The target is a bacterial protein annotated as a uracil-DNA glycosylase-like domain, possibly one domain of a longer chain. Uracil-DNA glycosylases remove uracil from DNA. The binder is an 80-residue minibinder.

Target sequence: MTKCRPPGNRNPSKSEIETCFPYLETQIALINPKIIVTLGNVPTQYLLETTQGITKIRGQWHDWIGEIKIFPMFHPSYLLRNEATFPGSPKDLTWKDIITLKKAMGEL
Starting binder: SDDDDDFPSVILVAVKKGDKLEFVLISNKGILISKKGKKSVNKKLEKIVEMLEEGLKDDKALEEFIEALEELIKELEKEQ

The predicted pose of the binder on its target:
């Protein structure tokens, strides 16, 4: 019952998110990062306030509060379940996303 | 099917300050700040960063990176 995956494809409620990520905004503020990588639908949809699924918005830079950038990526558990490697597969897309992330980290 | 134990929510936060990298992993089981977390978690975070810095050259390296991320998430869950 500590699952943070709402049924179906719906957005999690604020109550569900606050149960999953207690004190999230305060902890992010204390860390004061330049880049946040969200893994999977839940943190992505929460921080970006979107209903879009991870497959559509992964690999794109999103401005957030201040100078913080958000970079959504597939969750590793999803990738472990989707082992096929072909152009456009979850693993192929993740490889490209990591290259993009590495470039950004080098520019910090 | 009932996948009650899959896809825990995770945020990986990377911060570079000067020549140093600081990392935080935030999951649905707890929050870890790299400078205040367990030595084992900091070590796993550093490995993740090293894999990203070197680049992932083939499918085997990608699989190792994915498994390293999963192991880091599991270690964080032990801390709550």
């Amino acid at each position: 019952m500590t699952k943070c995956r709402p049924p179906g494809n719906r957005n999690p409620s604020k109550s569900e998110i606050e149960t999953c990520f207690p004190y999230l905004e305060t902890q992010i503020a204390l860390i004061n990062p330049k880049i946040i990588v969200t893994l999977g639908n839940v943190p992505t949809q929460y921080l970006l306030e979107t209903t879009q699924g991870i497959t559509k918005i992964r690999g794109q830079w999103h401005d957030w509060i201040g100078e913080i950038k958000i970079f959504p990526m597939f969750h590793p558990s999803y990738l472990l379940r989707n082992e096929a490697t072909f152009p456009g597969s979850p693993k192929d897309l993740t490889w490209k996303d990591i290259i993009t992330l590495k470039k950004a980290m080098g520019e910090l | 099917s009932d996948d009650d134990d899959d896809f825990p929510s995770v945020i990986l936060v990377a911060v570079k300050k000067g020549d140093k990298l600081e990392f935080v992993l935030i999951s649905n089981k707890g929050i870890l700040i790299s400078k205040k977390g367990k030595k084992s978690v900091n070590k796993k975070l550093e490995k993740i960063v090293e894999m990203l810095e070197e680049g992932l050259k083939d499918d085997k390296a990608l699989e190792e990176f994915i498994e390293a991320l999963e192991e880091l998430i599991k270690e964080l869950e032990k801390e709550q």

The site is centred on a target strand, Lys34 to Leu39. On one side lie greasy helix residues, including Phe21, Leu24, Ile28 and Ile31, with Val42 and Pro43 nearby. On the other lies a patch built from Pro76 to Arg81, Lys91, Trp95 and Ile98. Lys102, Met105 and Leu108 close off a further edge. It is a largely apolar surface with positive charges around it.

The starting binder laid its first strand, residues 10 to 16, against the target strand, pairing backbone to backbone. Its second strand and its helices added apolar side chains, and Asp6 formed a salt bridge with the target's Arg81.

No binder described here was ever made or assayed; the structures and the binding effects alike are computed predictions. Each mutant below was compared with the working design, meaning the best one so far.

Trial 1: K16M and D58S

I'd call K16M with D58S neutral for binding the target, as predicted, and the working design stayed as it was. Binder Lys16, on the first strand, had rested against the target's Leu108, and Met16 did the same. Asp58, in a loop, had only grazed Trp95, and Ser58 lost even that. The likely reason for the tie is that methionine, also long and flexible, could replace the apolar part of lysine's contact.

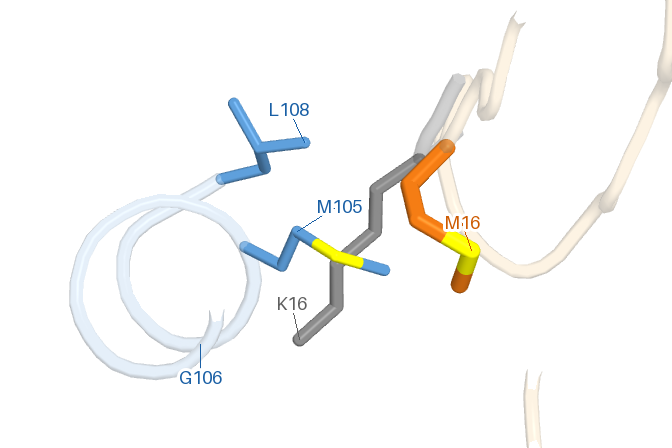
K16M on the binder, old side chain gray and new one orange, with the target's Met105, Gly106 and Leu108 in blue. These views use one predicted model apiece and draw its polar contacts as dashes; some don't hold up in repeat predictions, and the text doesn't count them.

Trial 2: I26M and L69F

With I26M and L69F together, the binder was predicted to bind the target less strongly, so neither substitution was kept. Ile26, on the second strand, had packed against the target's Phe21 and Leu24, while Leu69, on the second helix, had covered Pro76. The mutant's model was too uncertain to show what replaced those contacts. Both new side chains were still apolar, so a poorer fit of shape is the most one can suggest.

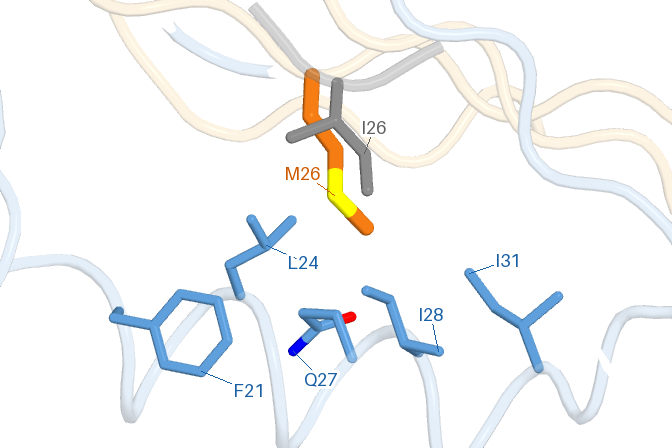
I26M on the binder, beside the target's Phe21, Leu24, Gln27, Ile28 and Ile31.

Trial 3: P8G and V10M

Under P8G and V10M, predicted affinity for the target went down, and the working design was retained. Pro8 had made a backbone hydrogen bond to the target's His75. Val10 had paired backbone to backbone with Leu39 and also packed on it. No reliable placement came out for either new residue. Glycine is more flexible than proline, which may have loosened the lead-in to the strand, but the pair was not separated.

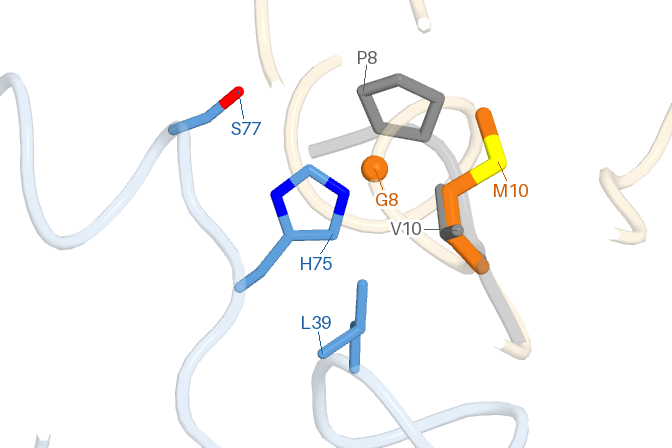
P8G and V10M on the binder, near the target's Leu39, His75 and Ser77.

Trial 4: L12W and L52T

Predicted binding verdict for L12W and L52T in the binder: worsened. The mutant was dropped. Leu12 sat mid-strand, in backbone pairing with the target's Val37. Leu52, on the first helix, had packed on Ile98, Leu101 and Met105. The new contacts could not be read with confidence. Threonine is smaller and more polar than leucine, so it probably suited that apolar trio less well; the tryptophan's share of the loss is unknown.

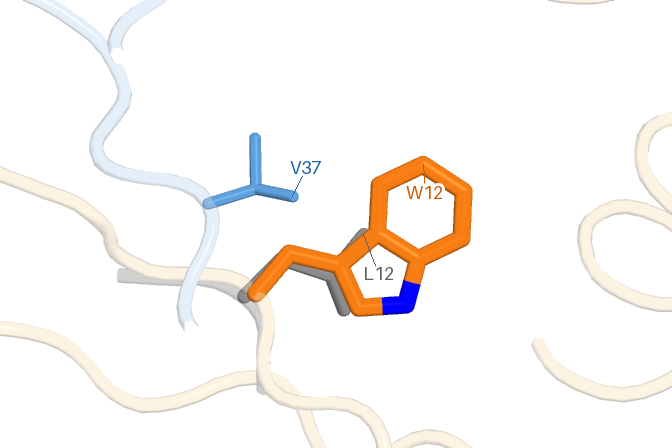
L12W on the binder, next to the target's Val37.

Trial 5: I31W and I66A

Engineered into the working design, I31W and I66A were predicted to loosen binding to the target, and the design went forward without them. Binder Ile31, on the third strand, had touched the target's Gln27. Ile66, on the second helix, had reached further, packing on Pro76, Leu79, Leu80 and Lys91. The model gave no trustworthy view of the replacements. Alanine is much smaller than isoleucine and probably left part of that patch uncovered.

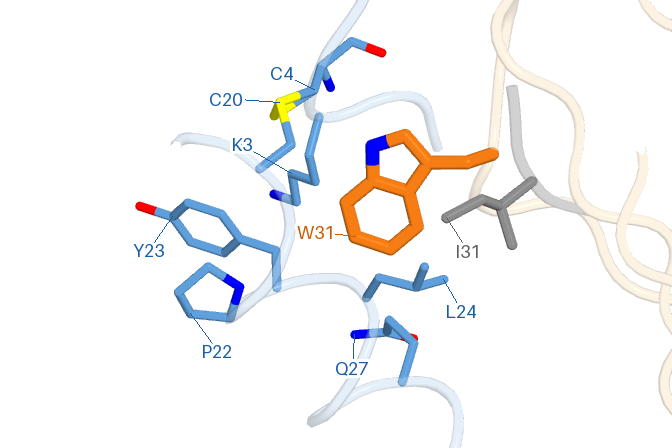
I31W on the binder, with the target's Lys3, Cys4, Cys20, Pro22, Tyr23, Leu24 and Gln27.

Trial 6: F7H and I66W

I'd call F7H with I66W a loser for binding the target, on the prediction, and the working design did not change. Phe7, in the loop before the first strand, had packed on the target's Ser77, Tyr78 and Arg81. Ile66 again gave up its place over Pro76, Leu79, Leu80 and Lys91. Where the new side chains settled was unclear. Histidine is more polar than phenylalanine and tryptophan is far bulkier than isoleucine; either could have hurt.

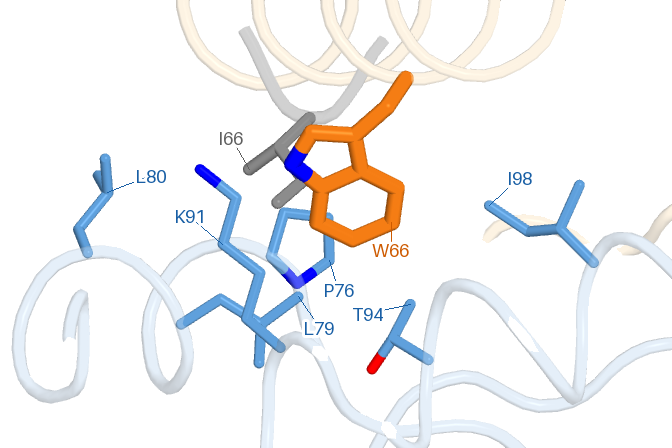
I66W on the binder, facing the target's Pro76, Leu79, Leu80, Lys91, Thr94 and Ile98.

Trial 7: F7Y and S27D

Edited by F7Y and S27D, the binder was predicted to bind the target about as strongly as before, and the working design was kept. Tyr7 held the contacts with the target's Ser77, Tyr78 and Arg81, and added packing on His75 and a hydrogen bond to Arg81. Asp27 lost a light touch on Phe21. Elsewhere, Leu12 gained packing on Leu39 while Leu52 lost Ile98. Tyrosine probably fitted because it keeps the aromatic ring and adds a polar group.

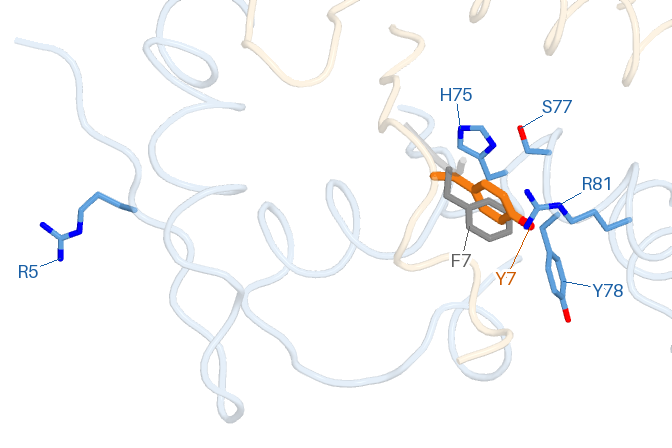
F7Y on the binder, among the target's Arg5, His75, Ser77, Tyr78 and Arg81.

Trial 8: F65Y and E70D

Under F65Y and E70D, predicted affinity for the target went up, and the mutant became the working design. Both positions are on the second helix. Tyr65 kept Phe65's packing on the target's Ile98. Asp70 kept the hydrogen bond to Ser77 and the contact with Leu80, and also packed on Pro76. The first strand gained a backbone pairing, Ala14 with Lys34, though Glu53 lost its backbone hydrogen bond to Lys102. The shorter acid may have sat more closely here, but the two substitutions were not tested apart.

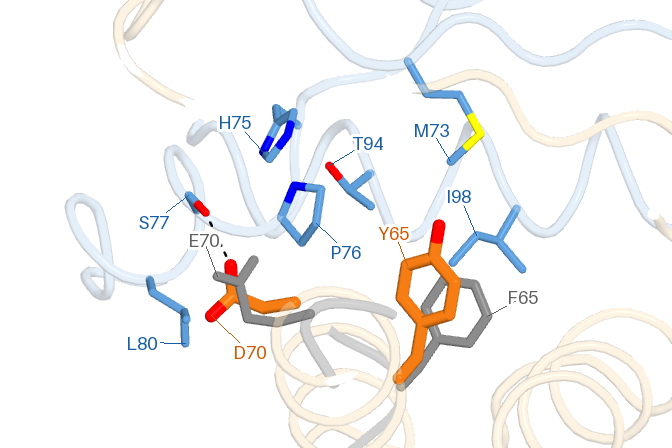
F65Y and E70D on the binder, with the target's Met73, His75, Pro76, Ser77, Leu80, Thr94 and Ile98.

Trial 9: A14G and E53D

Predicted binding verdict for A14G and E53D in the binder: much worsened. The working design stood. Ala14 had paired by backbone with the target's Lys34 and Ile35 and packed on Ile35. Gly14 kept the pairing but lost the packing. Asp53 still brushed Lys102 but no longer Met105. Glycine has no side chain and is more flexible, which probably suits a strand poorly, though so large a drop is more than the lost contacts account for.

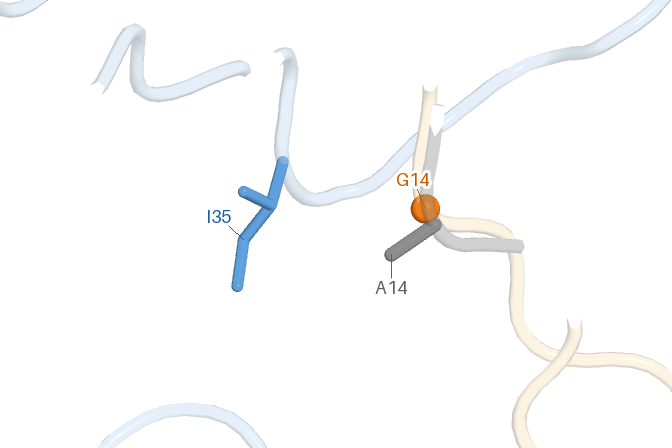
A14G on the binder, against the target's Ile35.

Trial 10: D2Y and V10I

Engineered into the working design, D2Y and V10I were predicted to loosen binding to the target, and neither was carried on. Asp2, near the start of the chain, had made backbone hydrogen bonds to the target's Thr55 and Tyr78; Tyr2 made no steady contact. Ile10 still packed on Leu39, but the backbone pairing there was gone. Asp4, Asp5 and Asp70 also lost packing contacts. The likely cause is this wider loosening, which cannot be pinned on one substitution.

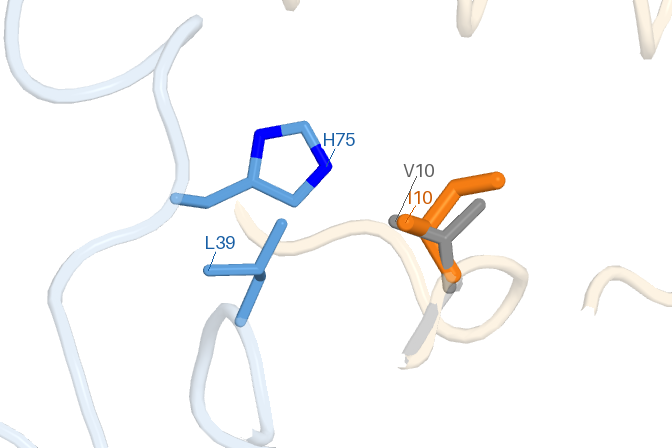
V10I on the binder, near the target's Leu39 and His75.

Trial 11: V13L and I31V

I'd call V13L with I31V a winner for binding the target, by prediction, and the pair entered the working design. Binder Val13, on the first strand, had packed on the target's Pro33. Leu13 packed on Ile31 and Ile36 instead. Binder residue 31 had no steady contact beforehand, and as valine it only brushed Gln27. The larger leucine probably covered more of the apolar surface, though the partner's contribution was not isolated.

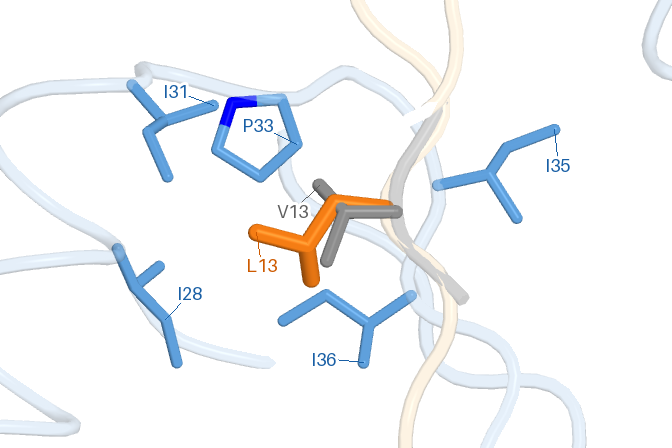
V13L on the binder, beside the target's Ile28, Ile31, Pro33, Ile35 and Ile36.

Trial 12: L12A and K57E

With L12A and K57E, the binder was predicted to bind the target far less strongly, and the working design was left alone. Leu12 had paired by backbone with the target's Val37; Ala12 only grazed Ile36 and Val37. Residue 57, in a loop, skimmed Trp95 both before and after. Lys16 also lost a hydrogen bond to the backbone of Leu108. The weakened centre of the strand is a likely reason, but the charge reversal at 57 came along with it.

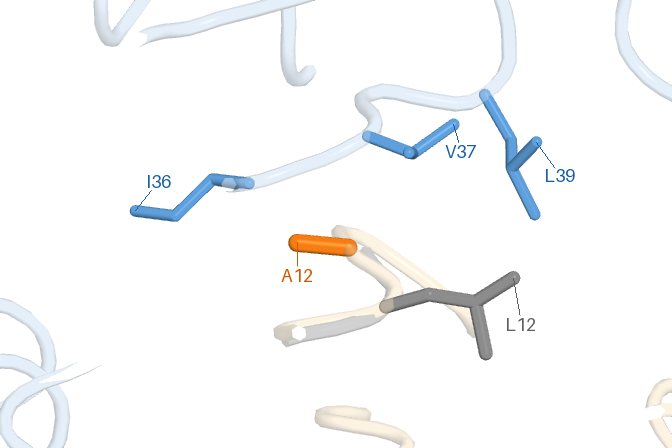
L12A on the binder, with the target's Ile36, Val37 and Leu39.

Trial 13: K16H and I26V

Under K16H and I26V, predicted affinity for the target went down, and the mutant was set aside. His16 still packed on the target's Leu108 but lost lysine's hydrogen bond to that residue's backbone. Val26 packed on Phe21 as well as Leu24, and Leu56 gained a backbone hydrogen bond to Trp95. The lost hydrogen bond may explain the result, since the other listed changes were gains.

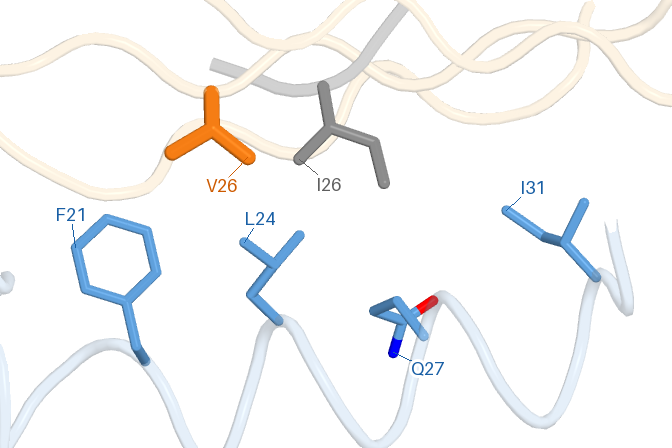
I26V on the binder, close to the target's Phe21, Leu24, Gln27 and Ile31.

Trial 14: P8W and I66Y

Predicted binding verdict for P8W and I66Y in the binder: far worse. The working design held its place. Pro8 had by now only light contact with the target's Arg5 and His75, whereas Ile66 still covered Pro76, Leu79, Leu80 and Lys91. Neither new side chain could be placed reliably. Two bulky aromatics may simply have been too large for these spots.

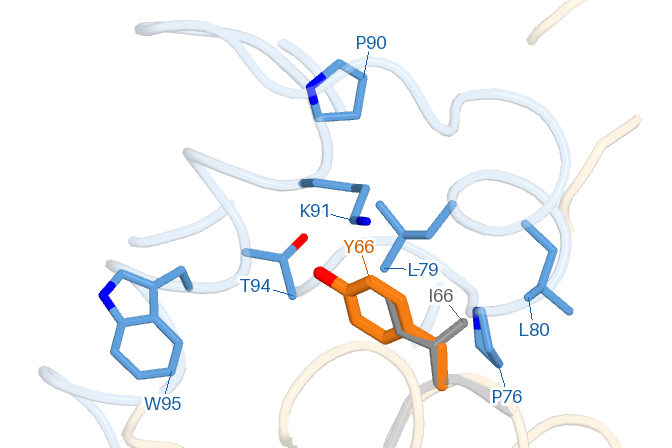
I66Y on the binder, with the target's Pro76, Leu79, Leu80, Pro90, Lys91, Thr94 and Trp95.

Trial 15: F7W and D70E

Engineered into the working design, F7W and D70E were predicted to loosen binding to the target, so both were left out. Phe7 had merely skimmed Arg5 in this model. Trp7 packed on the target's Cys4, Arg5, Pro6, Pro12 and Cys20 and hydrogen-bonded to the backbone of Cys4. Glu70 kept its packing on Pro76, Ser77 and Leu80 and made hydrogen bonds to Ser77. On contacts alone this looked like a gain, so they do not explain the loss.

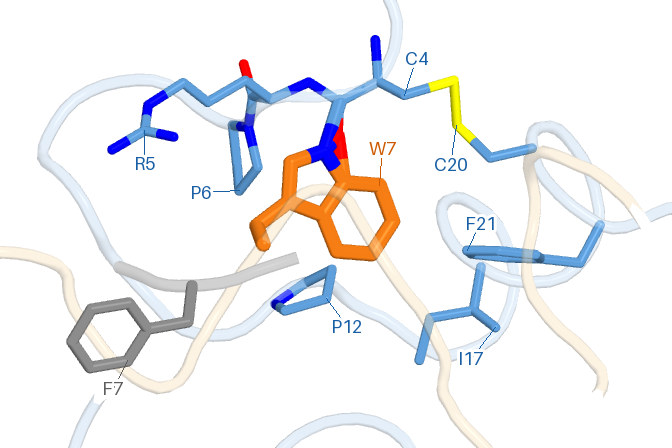
F7W on the binder, the old binder laid onto the new pose, with the target's Cys4, Arg5, Pro6, Pro12, Ile17, Cys20 and Phe21.

Trial 16: G30D and K57E

I'd call G30D with K57E a heavy loser for binding the target, as predicted, and the working design was unchanged. Residue 30, on the third strand, touched nothing steadily before or after. Residue 57 skimmed the target's Trp95 in both forms. The contacts give no reason for the drop.

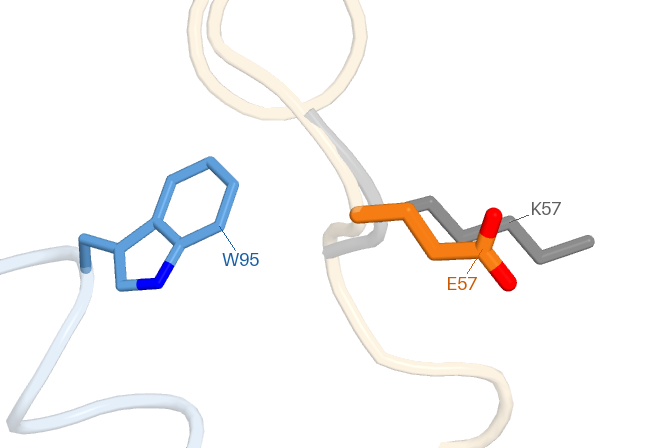
K57E on the binder, near the target's Trp95.

Trial 17: L21F and E54M

Edited by L21F and E54M, the binder was predicted to bind the target less strongly, and the working design was kept. Phe21, on the binder's second strand, held Leu21's packing on the target's Met105 and Leu108 and added Lys34. Met54, on the first helix, lost Glu54's backbone hydrogen bond to Lys102 and only grazed that residue. Binder residues 11, 13 and 69 each gained an apolar contact. Replacing an acid beside a lysine with a neutral side chain may have cost more than those gains returned.

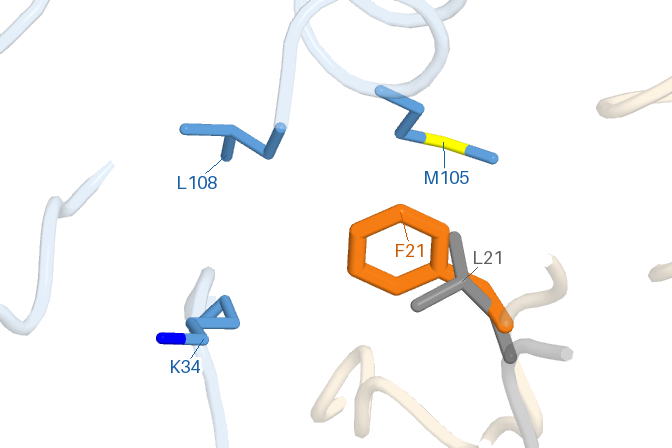
L21F on the binder, with the target's Lys34, Met105 and Leu108.

Trial 18: P8Q and L56I

Under P8Q and L56I, predicted affinity for the target went down sharply, and neither substitution was adopted. Ile56, in a loop, kept Leu56's packing on the target's Ile98, and gained packing on Trp95 and a backbone hydrogen bond to it. Gln8 lost proline's light touches on Arg5 and His75, and Lys16 lost its hydrogen bond to the backbone of Leu108. These small losses do not account for so large a fall.

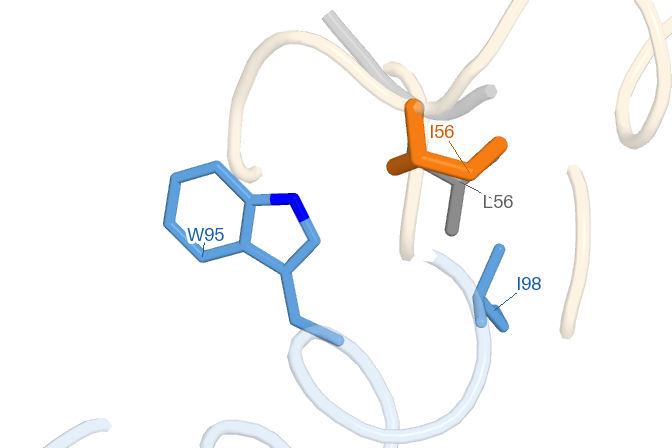
L56I on the binder, beside the target's Trp95 and Ile98.

Trial 19: S9A and I11V

Predicted binding verdict for S9A and I11V in the binder: improved. The mutant became the working design. Ala9, in the loop before the first strand, kept Ser9's packing on the target's Phe21 and Val42. Val11, on the strand, kept Ile11's contact with Pro43 and added Ile36 and Thr38. Removing a polar group beside apolar neighbours probably helped at position 9, but the pair was not split.

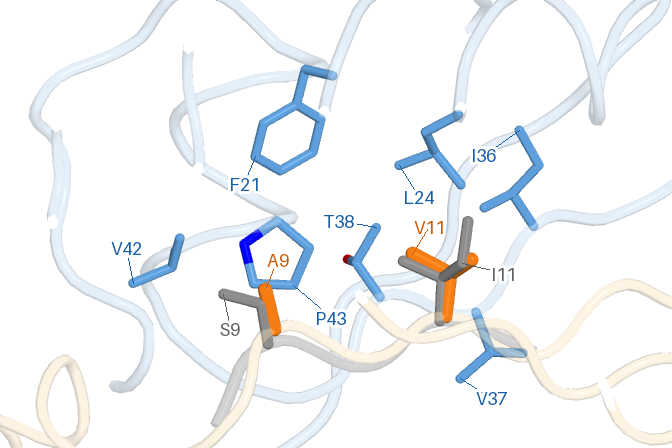
S9A and I11V on the binder, with the target's Phe21, Leu24, Ile36, Val37, Thr38, Val42 and Pro43.

The overall best

The last mutant was the best of all, predicted to bind far more strongly than the starting binder. It carried S9A, I11V, V13L, I31V, F65Y and E70D.

Final binder: SDDDDDFPAVVLLAVKKGDKLEFVLISNKGVLISKKGKKSVNKKLEKIVEMLEEGLKDDKALEEYIEALDELIKELEKEQ

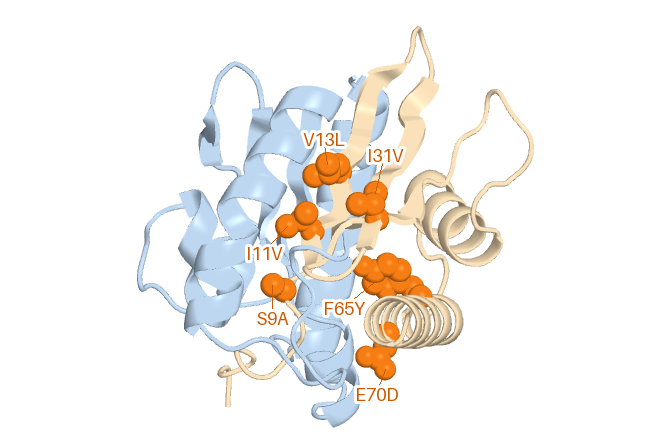
The whole final complex, target pale blue and binder pale orange, with the side chains that differ from the start as orange spheres.

What this target wants from a binder

The predictions favored a strand laid along the target's Lys34 to Leu39, with apolar side chains of fitted size. Valine at 10, leucine at 12 and alanine at 14 were best left alone: every replacement tried there came in a losing pair. Leucine at 13 and valine at 11 arrived in winning pairs. Alanine suited position 9, between Phe21 and Val42.

On the second helix, isoleucine at 66 covered Pro76, Leu79, Leu80 and Lys91. Alanine, tryptophan and tyrosine there all lost, though always with a partner. Aspartate at 70 served Ser77: it came in with a gain and went out with a loss, both times in company. Tyrosine at 65 kept the contact with Ile98.

At position 7, tyrosine held even, while histidine and tryptophan came in losing pairs. At 16, methionine held even early on, but histidine lost the hydrogen bond to Leu108 and fell behind. Isoleucine at 26 outlasted methionine and valine.

Acids suited the target's basic rim: in the final model Glu63 formed a salt bridge with Lys91, and Glu54 met Lys102. Proline at 8 is worth keeping, since glycine, tryptophan and glutamine all came in losing pairs. K57E is worth avoiding, as both pairs containing it fell far, though it was never tested alone. Extra contacts were also a poor guide by themselves: F7W and L56I both gained them in mutants predicted to bind worse.